Client: The target is the CCDC81 HU domain-containing protein from Neognathae, possibly a single domain of it: MQKYLLYNAVEPDELPILKELSTIEICKVWSGMSRHIYRQLLKKKAVEIGVGSFAVIPSHANVAEGKVLPVERPMFIMSKTLKMFYNLESDETKIPDEMPVVQPDFEEIAANTHFRQEIVEQCVQETLLYFAEALRDNKEVEFTFRSIGILAVRTKVVSMTFFDSCLLEMDTTGNMLEALLEDPSMMTIVAFPGQNNFSRVSQDQVVMLPR

The starting minibinder is: SPRLDLASFERVFMAFLILSGNFRDEDLIEAFVDLVAESEEFDPIVDRLERLANDLDSDDYRDLVRRIRERRRERQ

Co-folded model of the target and the binder:
Amino acid sequence: MQKYLLYNAVEPDELPILKELSTIEICKVWSGMSRHIYRQLLKKKAVEIGVGSFAVIPSHANVAEGKVLPVERPMFIMSKTLKMFYNLESDETKIPDEMPVVQPDFEEIAANTHFRQEIVEQCVQETLLYFAEALRDNKEVEFTFRSIGILAVRTKVVSMTFFDSCLLEMDTTGNMLEALLEDPSMMTIVAFPGQNNFSRVSQDQVVMLPR
Amino acid sequence: SPRLDLASFERVFMAFLILSGNFRDEDLIEAFVDLVAESEEFDPIVDRLERLANDLDSDDYRDLVRRIRERRRERQ
């Protein structure tokens, strides 16, 4: 575990790995991180990343009058502590008690991205601290998880939307395609690449992650 | 000799949460306990954690506060 960030947290403005790595390198690390998360979700494991957890949760879709289809959908559940610290509003869904919860496997991610494990770990941890600092500074944040979806915080409201390919693949019921076509409310969970919905126009008030 | 203020507390605590994976790394919990227990200057952190434990009704936060206070007493 990288304890240097705990001791550096009492000294402002020091995220050394984010200063050294290029945007391309940071994005490669986070693509590996996102692929790792994606694989764990397919195995029905929740992934705790520090600011919150990804999980595939049983849900329902309304496809005809009175007809309800079961679906399984990915979700992001933000940390209760982080929500309380920054007065954020979000969905109150809970992860089922029986669902296994894992931490990211930085050794595996490093092997798949061809970075040293220490660099992968530091990059991920510093990015998440930067995310938390952006929320502290009351900035709007968009955090893209490649192949998964988009986490956004706008006007204190947390939203997580997912790419249609992720929604379809995570659903083992086979009902997700019908749910997306038939239930208009299901479109609220679908991410549309390239669409920016920030309420603020100033570039210094908006943060795009992983970079 | 960093100085602890509200922003420093939030940063230290967020680093702890992120690095520990939300109380899942015992070695990091011990490092945080040692850090906060080292000086009375960090008493505002302990007070804030106790309020969090009550607000969230969280055994994790209550245990954290208990461990910090026990470590402080071991130092006298």

Consultant: All structures and binding effects here are computed predictions, and none should be taken as an experimental result.

Client: What does L to P at binder position 56 do?

Consultant: L56, in helix 3, rests against the target's M84. Predicted stability is essentially unchanged, so the starting design remains the running best. Proline makes no lasting contact, but the binder's D55 gains a salt bridge to target K80, which may offset the loss.

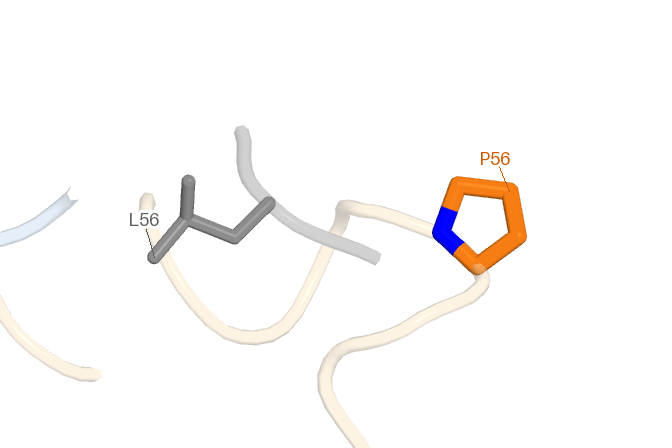
L to P at position 56, with the old binder overlaid on the new pose; close-ups show old side chains in gray, new ones in orange and target residues in blue, though none is near enough here. In every panel, a dashed line is a polar contact in that particular model; the text follows the consensus of the predictions, so the two can differ.

Client: And E to D at position 10?

Consultant: E10, in helix 1, lies against target F85. The substitution is predicted to stabilize the complex greatly, and this becomes the running best. D10 still touches F85, while binder N22 gains a hydrogen bond to target E48. A shorter side chain with the same charge may let the helix settle better, though the contacts hardly explain so large a gain.

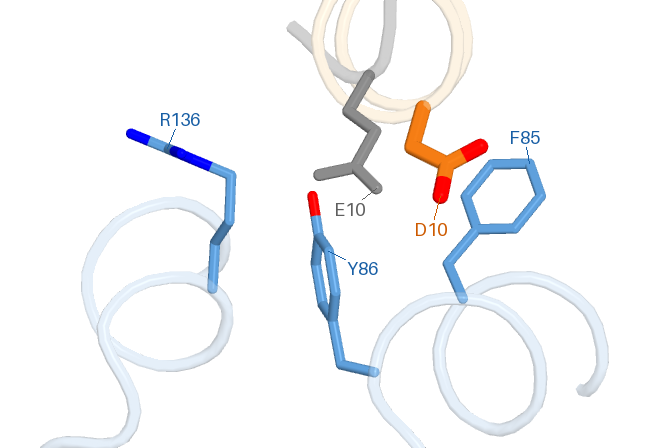
E to D at position 10, with target F85, Y86 and R136.

Client: What about R to K at position 24 with D to L at position 25?

Consultant: In this loop, R24 contacts target Q103 and D25 grazes target Q2. The design is expected to be a much weaker binder. It cannot be placed reliably on the target, so there are no new contacts to interpret, and neither substitution can be blamed alone.

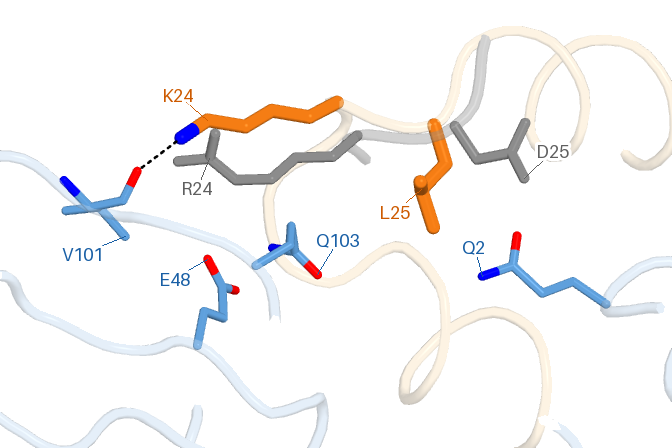
R to K at position 24 and D to L at position 25, with target Q2, E48, V101 and Q103.

Client: How do I to W at position 18 and D to L at position 55 fare?

Consultant: I18, in helix 1, nestles against target V51, L128 and L129, and D55, in helix 3, meets target M84. Together the substitutions are predicted to destabilize the complex severely. L55 keeps M84, while W18 keeps L128 but trades its other partners for I49, G50, F106 and V124. The bulky ring may not fit where isoleucine does, although its effect is not isolated.

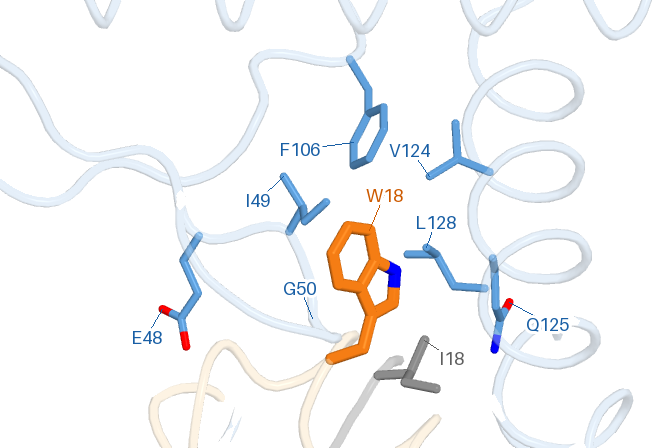
I to W at position 18, with target residues including I49, G50, F106, V124 and L128.

Client: Take D to I at position 10, D to L at position 25 and R to E at position 48.

Consultant: D10 leans on target F85, which R48 in helix 3 only brushes, and D25 skims target Q2. A far weaker binder is expected, with no dependable bound arrangement. Replacing two aspartates with greasy side chains while reversing a charge offers several possible causes, which cannot be separated.

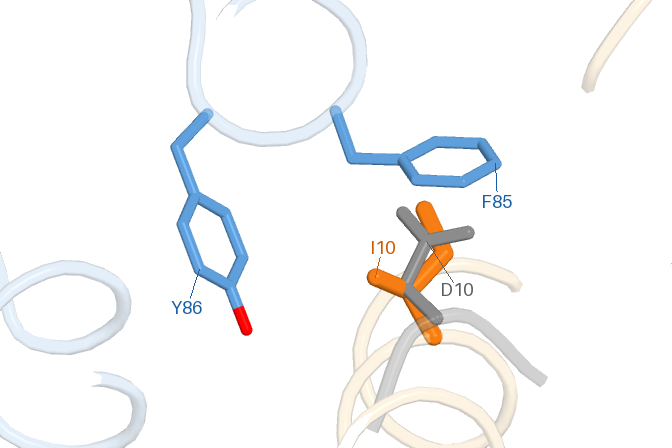
D to I at position 10, with target F85 and Y86.

Client: What happens with R to I at position 11 and L to W at position 28?

Consultant: R11, in helix 1, forms a salt bridge with target E133 but also presses against the similarly charged R136. L28, in helix 2, touches target K3 and L6. This pair is predicted to destabilize the complex greatly. The binder's placement becomes uncertain, so contacts cannot tell us whether lost charge or added bulk is responsible.

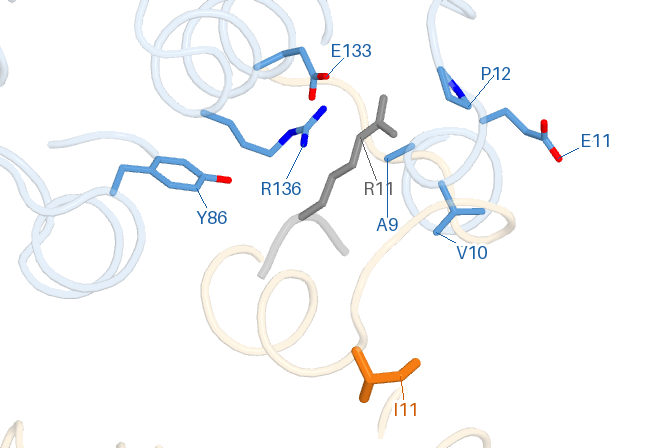
R to I at position 11, overlaid on the earlier pose, with target residues including E133 and R136.

Client: And M to Q at position 14, D to R at position 27 and Y to K at position 61?

Consultant: M14, in helix 1, sits against target L82, F85 and Y86. D27, in helix 2, grazes target K3, and Y61, in helix 4, hydrogen-bonds to target T81. The result is expected to be a much weaker binder, and no trustworthy pose emerges. Polar glutamine plausibly suits that hydrophobic patch poorly, but the other substitutions could matter too.

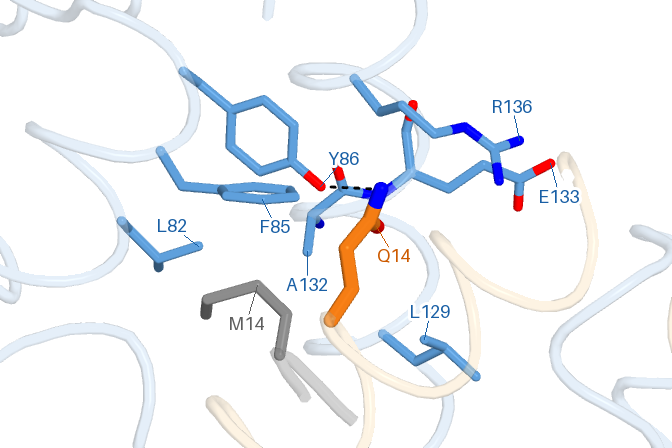
M to Q at position 14, with target residues including L82, F85 and Y86.

Client: What of A to L at position 15, L to A at position 52 and Y to T at position 61?

Consultant: A15, in helix 1, scarcely reaches target L6 and L129. L52, in helix 3, covers target M84 and F85, and Y61 has its bond to T81. The combination is predicted to destabilize the complex. L15 reaches target A9 and L129, but A52 keeps only F85 and T61 has no stable partner. Trimming two side chains may cost more than enlarging one returns.

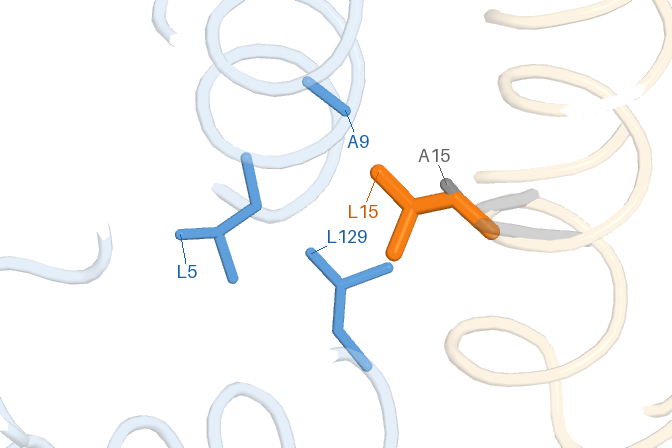
A to L at position 15, with target L5, A9 and L129.

Client: How about D to Y at position 10 with L to E at position 28?

Consultant: D10 contacts target F85, and L28 lies along target K3 and L6. This design is expected to be a far weaker binder. Y10 touches both F85 and Y86, while E28 exchanges leucine's contacts for a hydrogen bond to the backbone of target M1. Binder M14 loses Y86, and N22 loses its bond to E48. Tyrosine may crowd its neighbor, or glutamate may sacrifice useful hydrophobic contact.

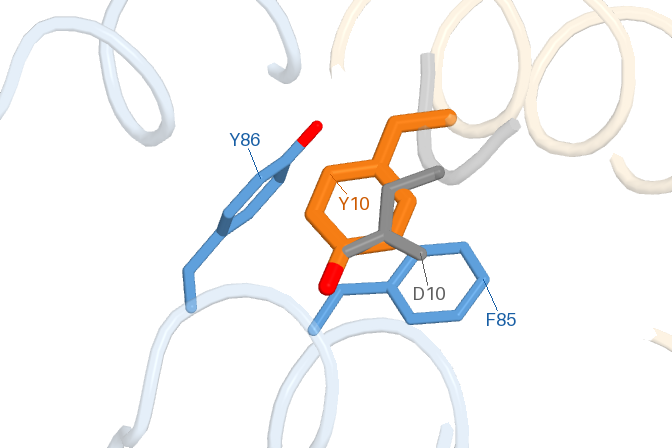
D to Y at position 10, with target F85 and Y86.

Client: Consider R to L at position 11, L to V at position 19 and D to A at position 55.

Consultant: R11 lies by target E133 and R136, L19 in helix 1 meets target L5, L6 and Q125, and D55 touches target M84. These substitutions are predicted to destabilize the complex sharply, leaving no reliable docking geometry. Shorter side chains at 19 and 55 might fall short of their partners, but that is conjecture.

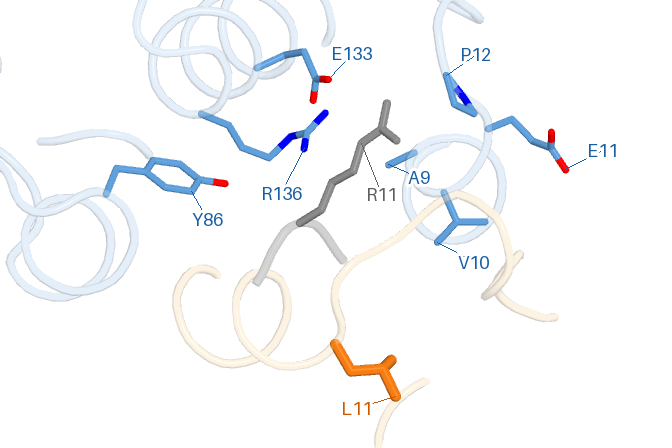
R to L at position 11, overlaid on the earlier pose, with target residues including E133 and R136.

Client: What does F to W at position 16 do?

Consultant: F16, in helix 1, rests on target L6. A much weaker binder is expected from this substitution alone. W16 only grazes L6, and binder F9 and D10 both lose target F85, despite some new contacts elsewhere. The larger ring probably shifts how helix 1 sits.

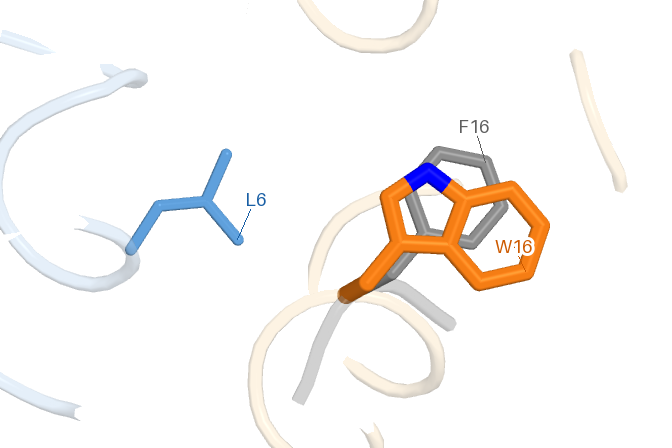
F to W at position 16, with target L6.

Client: And A to V at position 15?

Consultant: A15 is just within reach of target L6 and L129. Valine is predicted to destabilize the complex. It contacts target L6, A9 and L129, but binder I18 loses L128, F9 loses F85, and N22 loses its bond to E48. Extra bulk here may wedge the surfaces apart, which would also fit the design carrying leucine at this position.

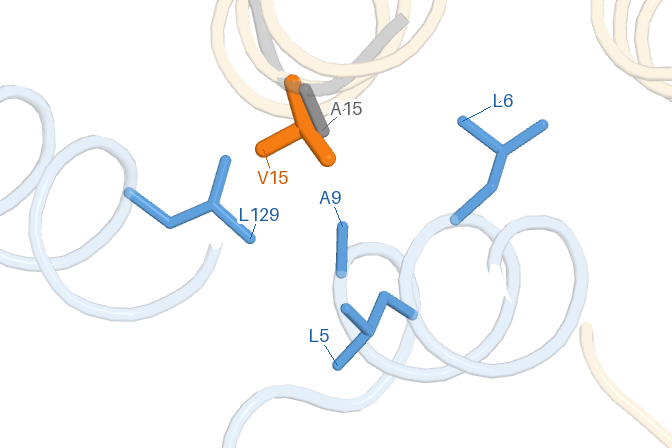
A to V at position 15, with target L5, L6, A9 and L129.

Client: What about R to D at position 11, L to R at position 17 and E to D at position 30?

Consultant: R11 pairs with target E133 beside the positive R136. L17, in helix 1, touches target T81, and E30, in helix 2, has no regular target partner. The trio is predicted to stabilize the complex and becomes the running best. D11 forms a salt bridge with R136 and a hydrogen bond to target Y86, while R17 and D30 make no persistent contact. Turning repulsion into attraction is the likeliest reason, though this design alone cannot establish it.

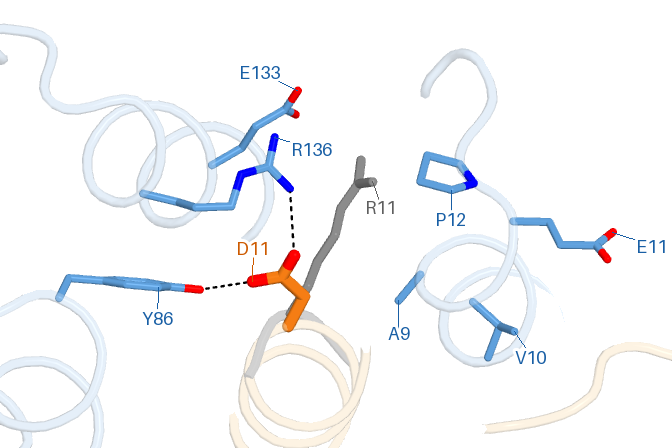
R to D at position 11, with target residues including Y86, E133 and R136.

Client: How does S to N at position 8 fare with D to R at position 11?

Consultant: S8, in helix 1, has no lasting target contact, and D11 holds target R136 and Y86. The design is expected to be a weaker binder. N8 brushes target V10, while R11 touches target P12 and hydrogen-bonds to the backbone of target A9. Its positive charge is near R136 again, which probably outweighs those additions.

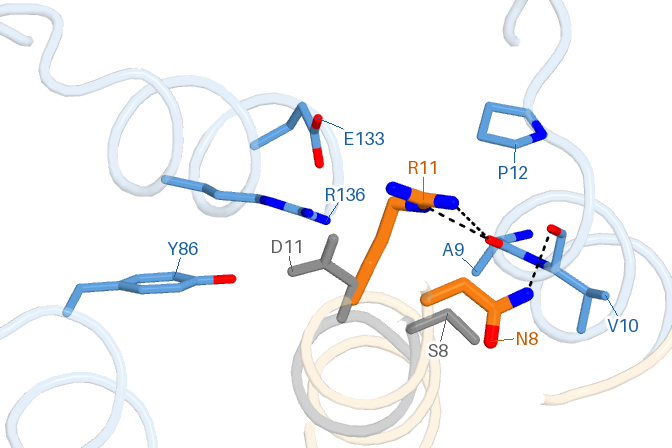
D to R at position 11 and S to N at position 8, with target residues including A9, V10, P12 and R136.

Client: And D to R at position 11 by itself?

Consultant: D11 again starts out bonded to target R136 and Y86. The reversal is predicted to destabilize the complex greatly. R11 lies against target P12 and R136, putting like charges where the salt bridge was. This isolates position 11 and supports the charge explanation. N8 may soften the loss in the previous design, though its faint contact does not explain how.

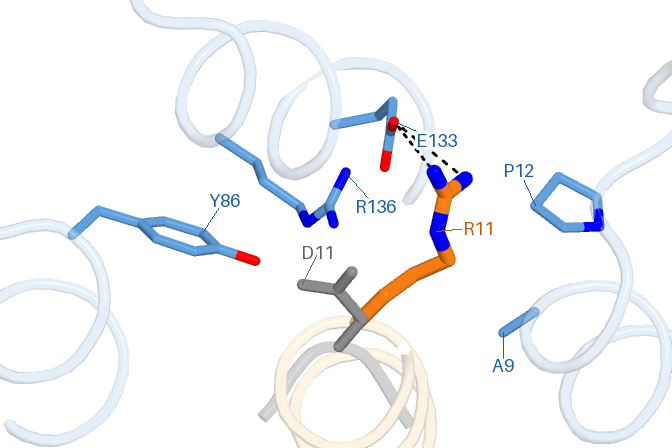
D to R at position 11, with target A9, P12, Y86, E133 and R136.

Client: What comes of M to I at position 14 with R to V at position 17?

Consultant: M14 now touches target T81, L82, F85 and Y86, while R17 has no settled partner. A stronger binder is expected, and this becomes the running best. I14 keeps L82, F85 and Y86, and V17 takes up T81. Binder I18 gains L82 and L19 gains L129, although D11 loses its hydrogen bond to Y86. Compact hydrophobic side chains may seat the helix more snugly, but the credit belongs to the pair.

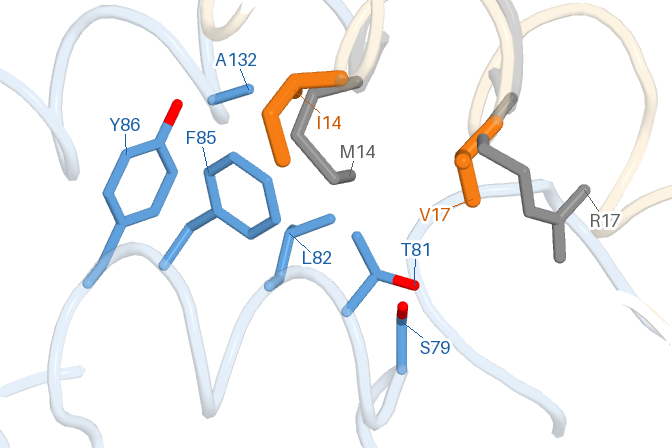
M to I at position 14 and R to V at position 17, with target residues including T81, L82, F85 and Y86.

Client: And G to T at position 21 with Y to N at position 61?

Consultant: G21, in a loop, skims target E48, G50 and Q103, and Y61 hydrogen-bonds to target T81. The substitutions are predicted to destabilize the complex severely, and the bound arrangement is uncertain. The loop may need glycine's small size or flexibility, or asparagine may be too short to reach T81.

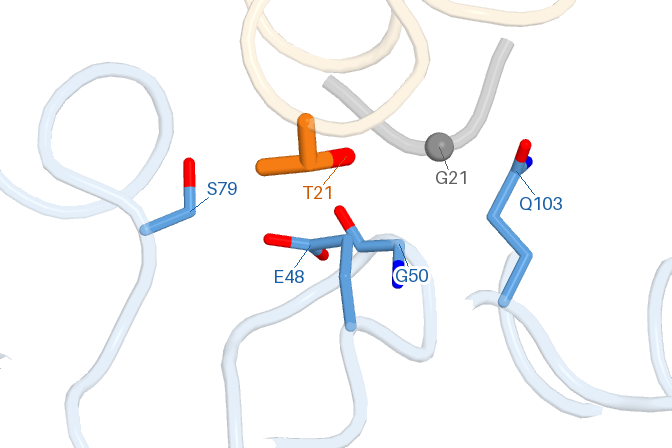
G to T at position 21, overlaid on the earlier pose, with target E48, G50, S79 and Q103.

Client: Which design is best overall?

Consultant: The one carrying E to D at position 10, R to D at position 11, M to I at position 14, L to V at position 17 and E to D at position 30. It is expected to be a much stronger binder than the start, and its interface is predicted with confidence. Its sequence is: SPRLDLASFDDVFIAFVILSGNFRDEDLIDAFVDLVAESEEFDPIVDRLERLANDLDSDDYRDLVRRIRERRRERQ

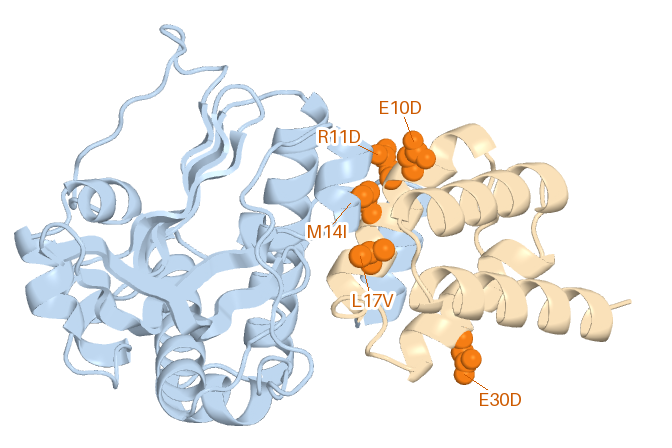
The whole final complex, with the target in pale blue, the binder in pale orange and side chains that differ from the start as orange spheres.

Client: So what does this target want from a binder?

Consultant: The predictions favor a closely fitting hydrophobic face on helix 1. Binder F13, I14 and V17 cover the target patch of T81, L82, F85 and Y86, while I18 and L19 extend toward target V51, L5, L128 and L129. From helix 3, L52 and L56 rest on target M84, although position 56 tolerates proline.

Around that core, they favor short acidic side chains: aspartate at 10 beside target F85, and aspartate at 11 opposite target R136. The best design also has binder Y61 hydrogen-bonded to target T81, and loop residues R24 and D25 paired with target E48 and Q2.

They most clearly disfavor arginine at 11 and added bulk at 15 or 16. Designs that enlarge 18 or 21, make 14 polar, or replace D25, L28 or Y61 are also predicted to be weaker, though always with other substitutions present. A side chain that gains contacts of its own can still cost its neighbors theirs, so the fit of the whole helix appears to matter most.